Target, a MarR-family DNA-binding transcriptional regulator from Terriglobus: MFCYCAQARRLARVLTARYDMALAPADLTAAQFETLSLLQAVGTSTGRVLAERLLLSKTTLSRNVKPLIDAGLISARQGDEDARQTLYVLATKGRQRLAKALPLWQAAHNASLEMLGASAAPSQHALQQMTQALR

Starting binder, a 120-residue nanobody: EVQLVESGGGVVQPGGSLRLSCAASGFFIYLIDMSWVRQAPGKGPEWVSSISDDGGSTYYADSVKGRFTISRDNSKNTLYLQMNSLRPEDTALYYCARERLYEPNSFKKSSQGTLVTVSS

Structure prediction before any mutation:
Amino acid sequence: MFCYCAQARRLARVLTARYDMALAPADLTAAQFETLSLLQAVGTSTGRVLAERLLLSKTTLSRNVKPLIDAGLISARQGDEDARQTLYVLATKGRQRLAKALPLWQAAHNASLEMLGASAAPSQHALQQMTQALR
Amino acid sequence: EVQLVESGGGVVQPGGSLRLSCAASGFFIYLIDMSWVRQAPGKGPEWVSSISDDGGSTYYADSVKGRFTISRDNSKNTLYLQMNSLRPEDTALYYCARERLYEPNSFKKSSQGTLVTVSS
């Protein structure tokens, strides 16, 4: 019954539930928050590169981005040099939503640190090391 | 809002060491590659070092290879540059830069930086 994959998926469900609930007042899921955060960090990007950085399939990224475009949080346009490329950029409304979400995220993060106590730092280090080694 | 705040600069003698820090806010550095860039008085910006998002790959300009070490602590959202065996030609304003995916090779200064002066 035990395996790394099963344990990671259980942890992901626990954390996703906690962060989805914390971010709900800003009308963002944890996945949407991560996508907007990446666009804020990098600026304009293609869907392919966003998927690579988020470790998502192209299909999963497309599903995640569509509601964000429909809500006006992300703008999409064709590339100047390659019209087959779609370029995504964080819209003004998206920046505003992310600013509203950030303190909610911070509160959930701080609550998690408190619950983990002395385990918080070693746990974060282990998650980073596993992701680096296995990707 | 995206912010990068550098610290750890100062005046040091040739052969000395300094450790620079770059604290990021408004975004999570674990999502992107990060770089150090320096600008000497009266010169254009010079790329110094880069580190991949997961820390697995590091890159250095030939002028600093073997003397400087880039690192990151994603849990503190902070980038570091350990500078050893400093030389007068290392005197410059040092700043960190985040990856810009659509604008490759653009290391735009978005912070004040931290001044390193290497002199007797």
């Amino acid at each position: 019954m035990f395996c790394y994959c099963a344990q990671a998926r259980r942890l992901a469900r626990v954390l996703t539930a906690r962060y989805d609930m914390a971010l709900a007042p800003a009308d963002l899921t944890a996945a949407q928050f991560e996508t907007l955060s990446l666009l804020q960090a990098v600026g304009t990007s293609t869907g392919r590169v966003l998927a690579e950085r988020l470790l998502l399939s192209k299909t999963t990224l497309s599903r995640n981005v569509k509601p964000l475009i429909d809500a006006g949080l992300i703008s999409a346009r064709q590339g100047d040099e390659d019209a087959r490329q779609t370029l995504y950029v964080l819209a003004t409304k998206g920046r505003q939503r992310l600013a509203k979400a950030l303190p909610l995220w911070q509160a959930a993060h701080n609550a998690s640190l408190e619950m983990l106590g002395a385990s918080a730092a070693p746990s974060q280090h282990a998650l980073q090391q596993m992701t680096q080694a296995l990707r | 809002e995206v912010q990068l705040v550098e610290s750890g600069g100062g005046v040091v003698q040739p052969g000395g060491s300094l450790r620079l820090s770059c604290a990021a806010s408004g975004f999570f550095i674990y999502l992107i590659d990060m770089s150090w860039v320096r600008q000497a008085p009266g010169k254009g910006p010079e790329w110094v070092s880069s580190i991949s998002d997961d820390g697995g790959s590091t890159y250095y300009a030939d002028s600093v290879k073997g003397r400087f070490t880039i690192s990151r602590d994603n849990s503190k959202n902070t980038l570091y540059l350990q500078m050893n065996s400093l030389r007068p030609e290392d005197t410059a304003l040092y700043y960190c830069a985040r990856e810009r995916l659509y604008e490759p090779n653009s290391f735009k200064k978005s912070s004040q930086g931290t001044l390193v002066t290497v002199s007797s």

The site centred on the target's helical residues from F33 to V42, plus V49 and R53, and extended to T44, L87, W105 and the C-terminal Q132 and R135. In the binder, numbered sequentially rather than by an antibody scheme, CDR1 laid F27, F28, L31 and I32 against the central helix. CDR2 faced the target's C terminus, and CDR3 covered the end of the central helix and the following loop. All structures and outcomes were model predictions, and experiments might show something different.

The complex between the target and the D54Y variant was predicted to be about as tight as the starting one. In CDR2, D54 had rested against target Q132 and formed a salt bridge with R135. Tyrosine only grazed the target, suggesting that this charge pair was dispensable. The starting design was kept.

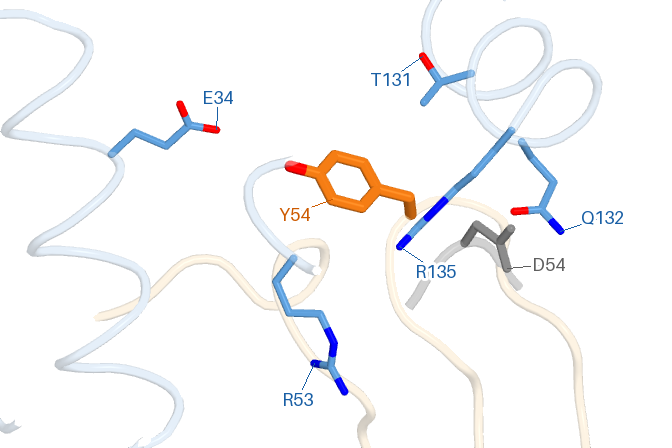
D54Y, with the old side chain in gray, the new one in orange and target E34, R53, T131, Q132 and R135 in blue. Here and below, any dashes link polar atoms that lie close in one sampled model; the discussion ignores those that don't recur across predictions.

D54T yielded a binder computed to be equivalent to the starting design. Threonine gave up the salt bridge but stayed against target Q132 and hydrogen-bonded to it, while binder I32 lost contact with target V42.

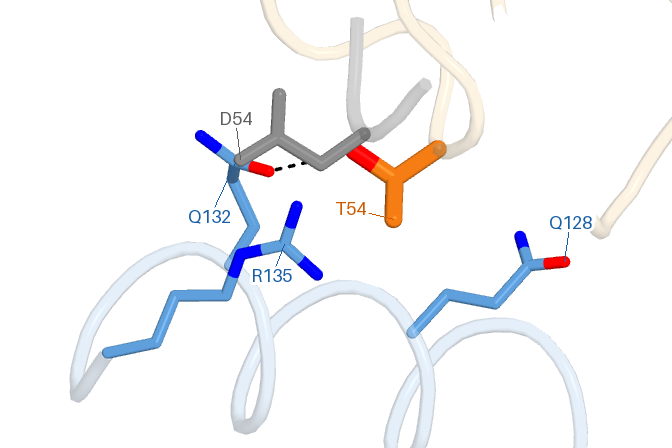
D54T beside target Q128, Q132 and R135.

The Y30G variant looked neither better nor worse in the model. This CDR1 tyrosine had only brushed target E34, so its ring probably contributed little, and glycine made no lasting contact. Elsewhere, binder R98 gained a hydrogen bond to the target's Q40 backbone, and binder D33 lost its salt bridge to target R53.

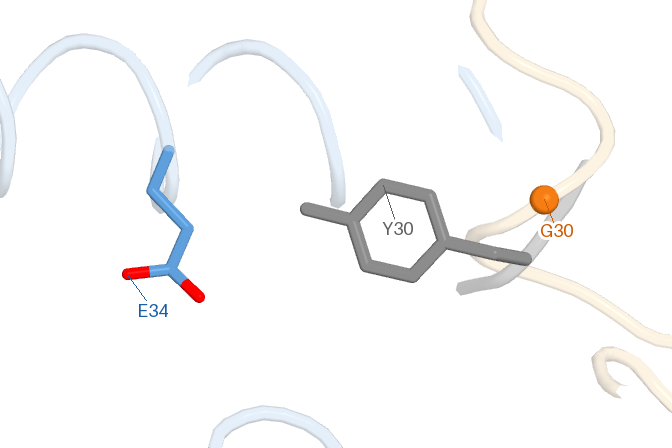
Y30G beside target E34.

The D33T swap seemed to do nothing to predicted binding. It replaced CDR1's salt bridge to target R53 with a side chain that found no steady partner. New contacts may have compensated: binder L31 met target E34, and binder L101 formed a backbone hydrogen bond with target V42.

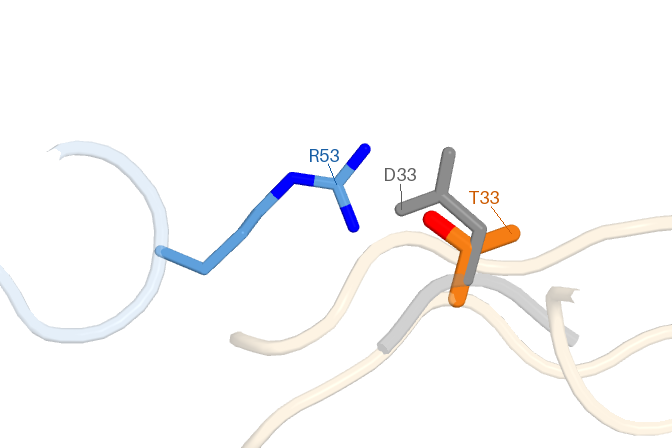
D33T beside target R53.

In terms of modelled binding, D54N was neither a gain nor a loss. Asparagine, similar in shape but uncharged, kept only glancing contact with target Q132 and R135. Again the charge at position 54 appeared unnecessary.

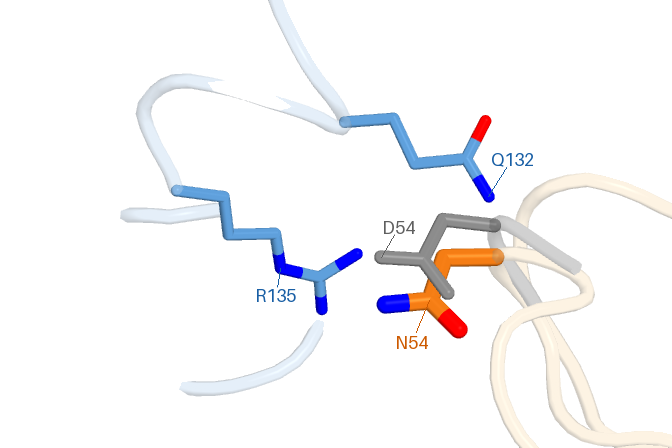
D54N beside target Q132 and R135.

The G56S variant was predicted to bind about as tightly as the starting design. Both glycine and serine at this CDR2 position merely skimmed target Q132. The hydrogen bond from binder R98 to the target's Q40 backbone appeared here too, without evident benefit.

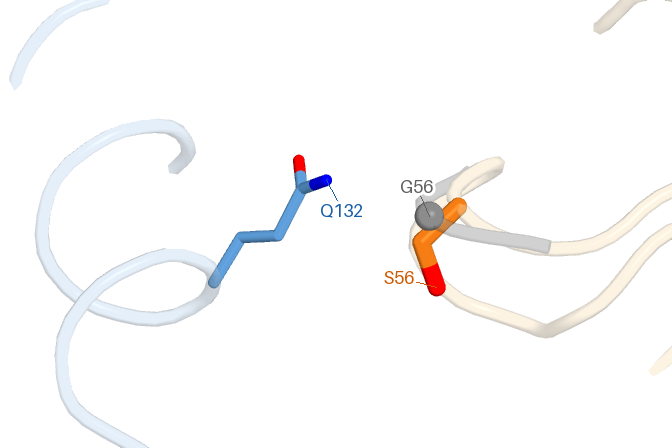
G56S beside target Q132.

G55L yielded a looser predicted binder. Leucine packed against target Q132, which glycine had hardly reached, but binder D53 lost its salt bridge to target R135. Glycine permits backbone turns that other residues strain to adopt, so leucine may have distorted CDR2 at a cost greater than its packing repaid. The starting sequence remained the best design so far.

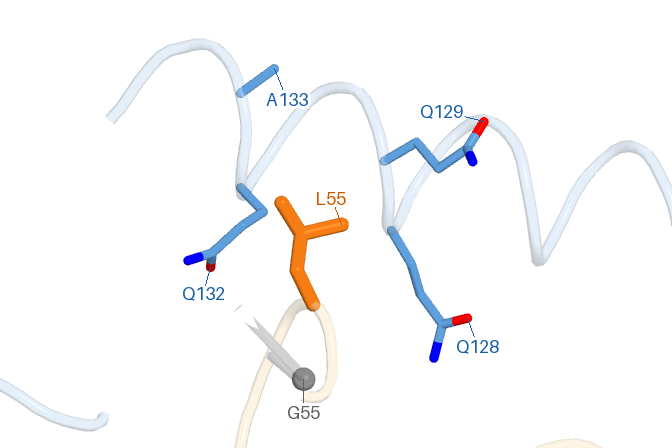
G55L beside target Q128, Q129, Q132 and A133.

The L31Y variant looked about level with the starting design in the prediction. In CDR1, leucine had lain against target S37 and L38. Tyrosine kept L38 and exchanged S37 for packing and a hydrogen bond with E34, apparently an even trade.

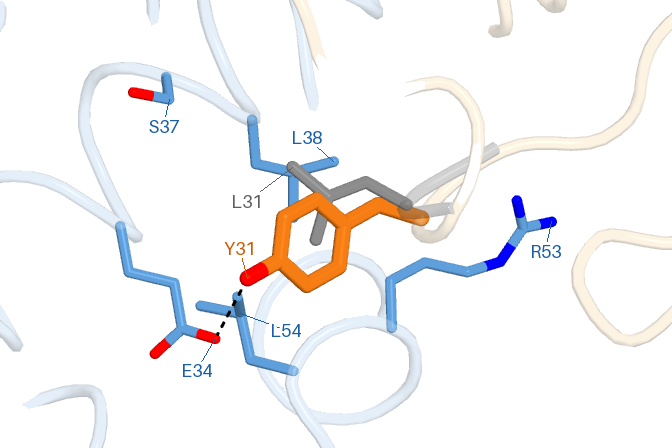
L31Y beside target E34, S37, L38, R53 and L54.

The D33G swap seemed to leave computed binding unchanged. Glycine removed the salt bridge and retained only faint contact with target R53. Together with D33T, this suggested that the pair added little, perhaps because its attraction was offset by the cost of stripping water from both charges.

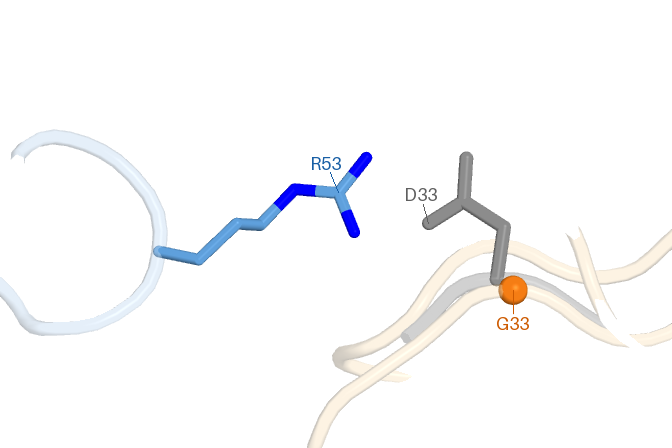
D33G beside target R53.

For predicted binding, E99Q was neither an advance nor a setback. In CDR3, E99 had also formed a salt bridge with target R53, whereas neutral glutamine held no stable contact. Binder R98 again reached the target's Q40 backbone. No swap had been carried forward up to this point.

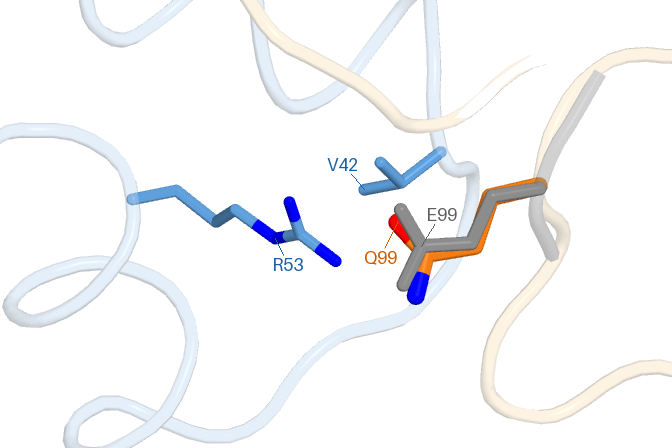
E99Q beside target V42 and R53.

The complex with the L101F variant was predicted to be tighter than the starting one. Leucine in CDR3 had touched target V42 and V49. Phenylalanine kept both, extended to S45 and R53, and made a backbone hydrogen bond with V42. Binder R98 and R100 settled against target A41 and V42, respectively, although binder L31 left target S37.

The larger, flat ring probably fitted more fully between the target's valines and the aliphatic part of R53. The backbone bond alone was a less likely explanation, since it had also appeared in D33T without a net gain. L101F was kept, making this the best design so far.

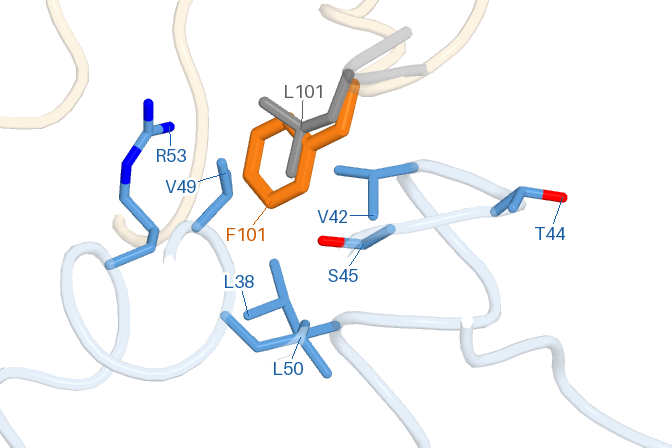
L101F beside target L38, V42, T44, S45, V49, L50 and R53.

Y102G, applied to the L101F design, yielded a looser binder in the model. The CDR3 tyrosine had packed against T44 in a target loop and L87 in a strand, with a backbone hydrogen bond to T44. Glycine held none of these contacts, and neighbouring binder F101 came away from target R53. The ring likely both covered target surface and steadied CDR3, so Y102 stayed.

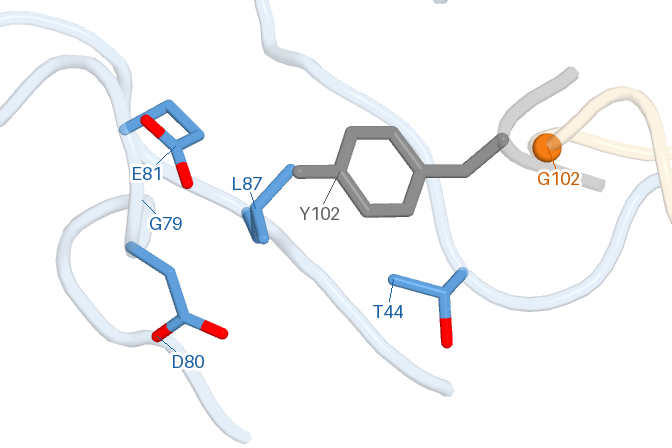
Y102G beside target T44, G79, D80, E81 and L87.

The D54E variant looked no better and no worse than the L101F design in predicted binding. Glutamate preserved the charge, yet the longer side chain lost the salt bridge and only grazed target Q132 and R135. As with the other swaps here, it was not adopted.

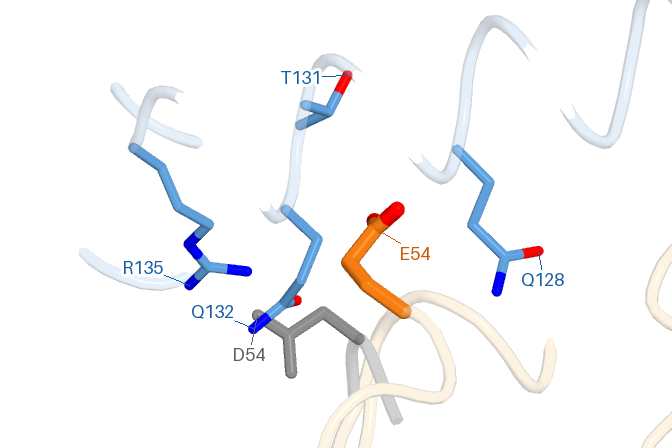
D54E beside target Q128, T131, Q132 and R135.

The E103R swap seemed to help predicted binding. Glutamate at this CDR3 position had made no persistent target contact, while arginine packed against D80 and formed salt bridges with D80 and E81 in a target loop. Reversing the charge plausibly turned a mismatch with this acidic patch into an attraction, and arginine's length let it reach. L101F+E103R became the best design so far.

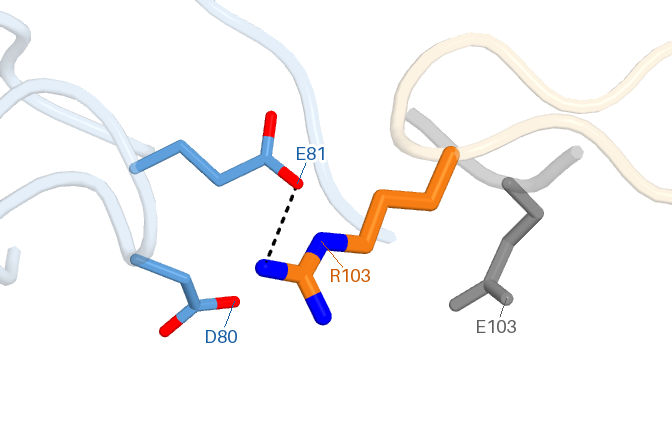
E103R beside target D80 and E81.

In terms of computed binding, S57R was neither a gain nor a loss relative to L101F+E103R. Neither residue at this CDR2 position engaged the target, suggesting that positive charge without a partner offered nothing. Serine was retained.

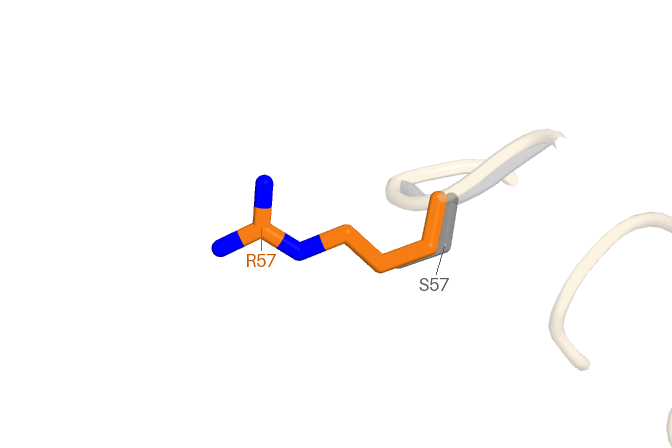
S57R, with no target residue close enough to be drawn.

The F101L variant, which restored leucine while keeping R103, was predicted to bind less tightly than the best design so far. Leucine still touched target V42, S45, V49 and R53, but lacked the ring's contact with L38 in this background and the backbone bond to V42. Binder L31 lost its packing on target E34 and its backbone hydrogen bond to target R53, and binder D53 lost a salt bridge to that same arginine. A new bond from binder R98 to the target's Q40 backbone did not make up the difference. The reversal supported the inference that phenylalanine helped seat the surrounding interface.

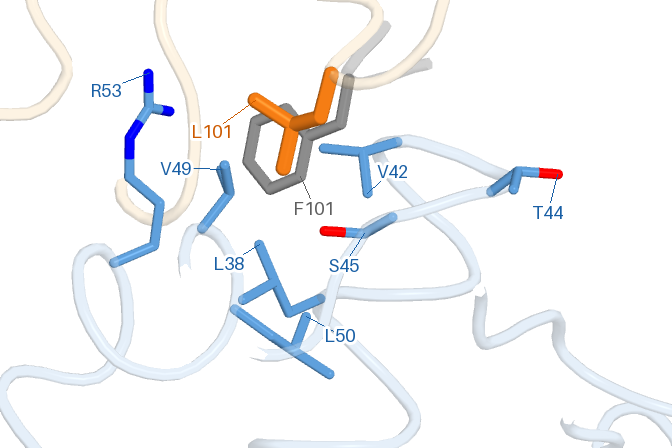
F101L beside target L38, V42, T44, S45, V49, L50 and R53.

The best design overall was L101F+E103R. It was predicted to bind far better than the start, although confidence in its modelled interface was only moderate.

Final sequence: EVQLVESGGGVVQPGGSLRLSCAASGFFIYLIDMSWVRQAPGKGPEWVSSISDDGGSTYYADSVKGRFTISRDNSKNTLYLQMNSLRPEDTALYYCARERFYRPNSFKKSSQGTLVTVSS

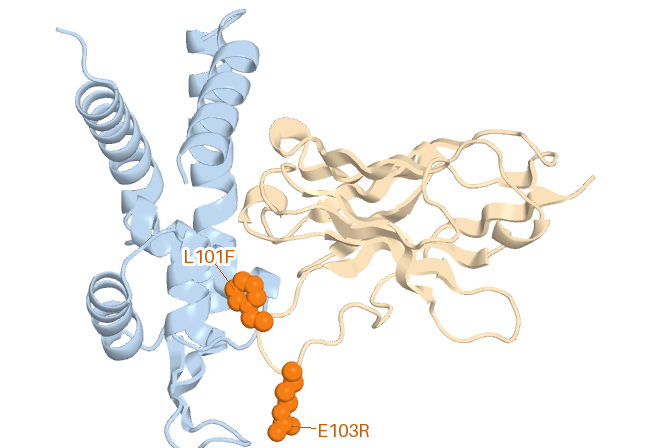
The final complex, with the target in pale blue, the binder in pale orange and the L101F and E103R side chains as orange spheres.

The predictions favored an interface anchored by CDR3: phenylalanine over leucine at binder position 101 against target L38, V42, V49 and R53, tyrosine at 102 over target T44 and L87, and a long, positive side chain at 103 facing target D80 and E81. CDR1 supplied further hydrophobic packing, including binder F28 against target F33, S37 and W105, though F28 was never varied. Binder position 31 accepted leucine or tyrosine, and the acids at 33, 54 and 99 were individually replaceable despite their salt bridges. What the predictions disfavored was shrinking 101 back to leucine, stripping the side chain from 102, and putting a bulky leucine in place of the binder's G55.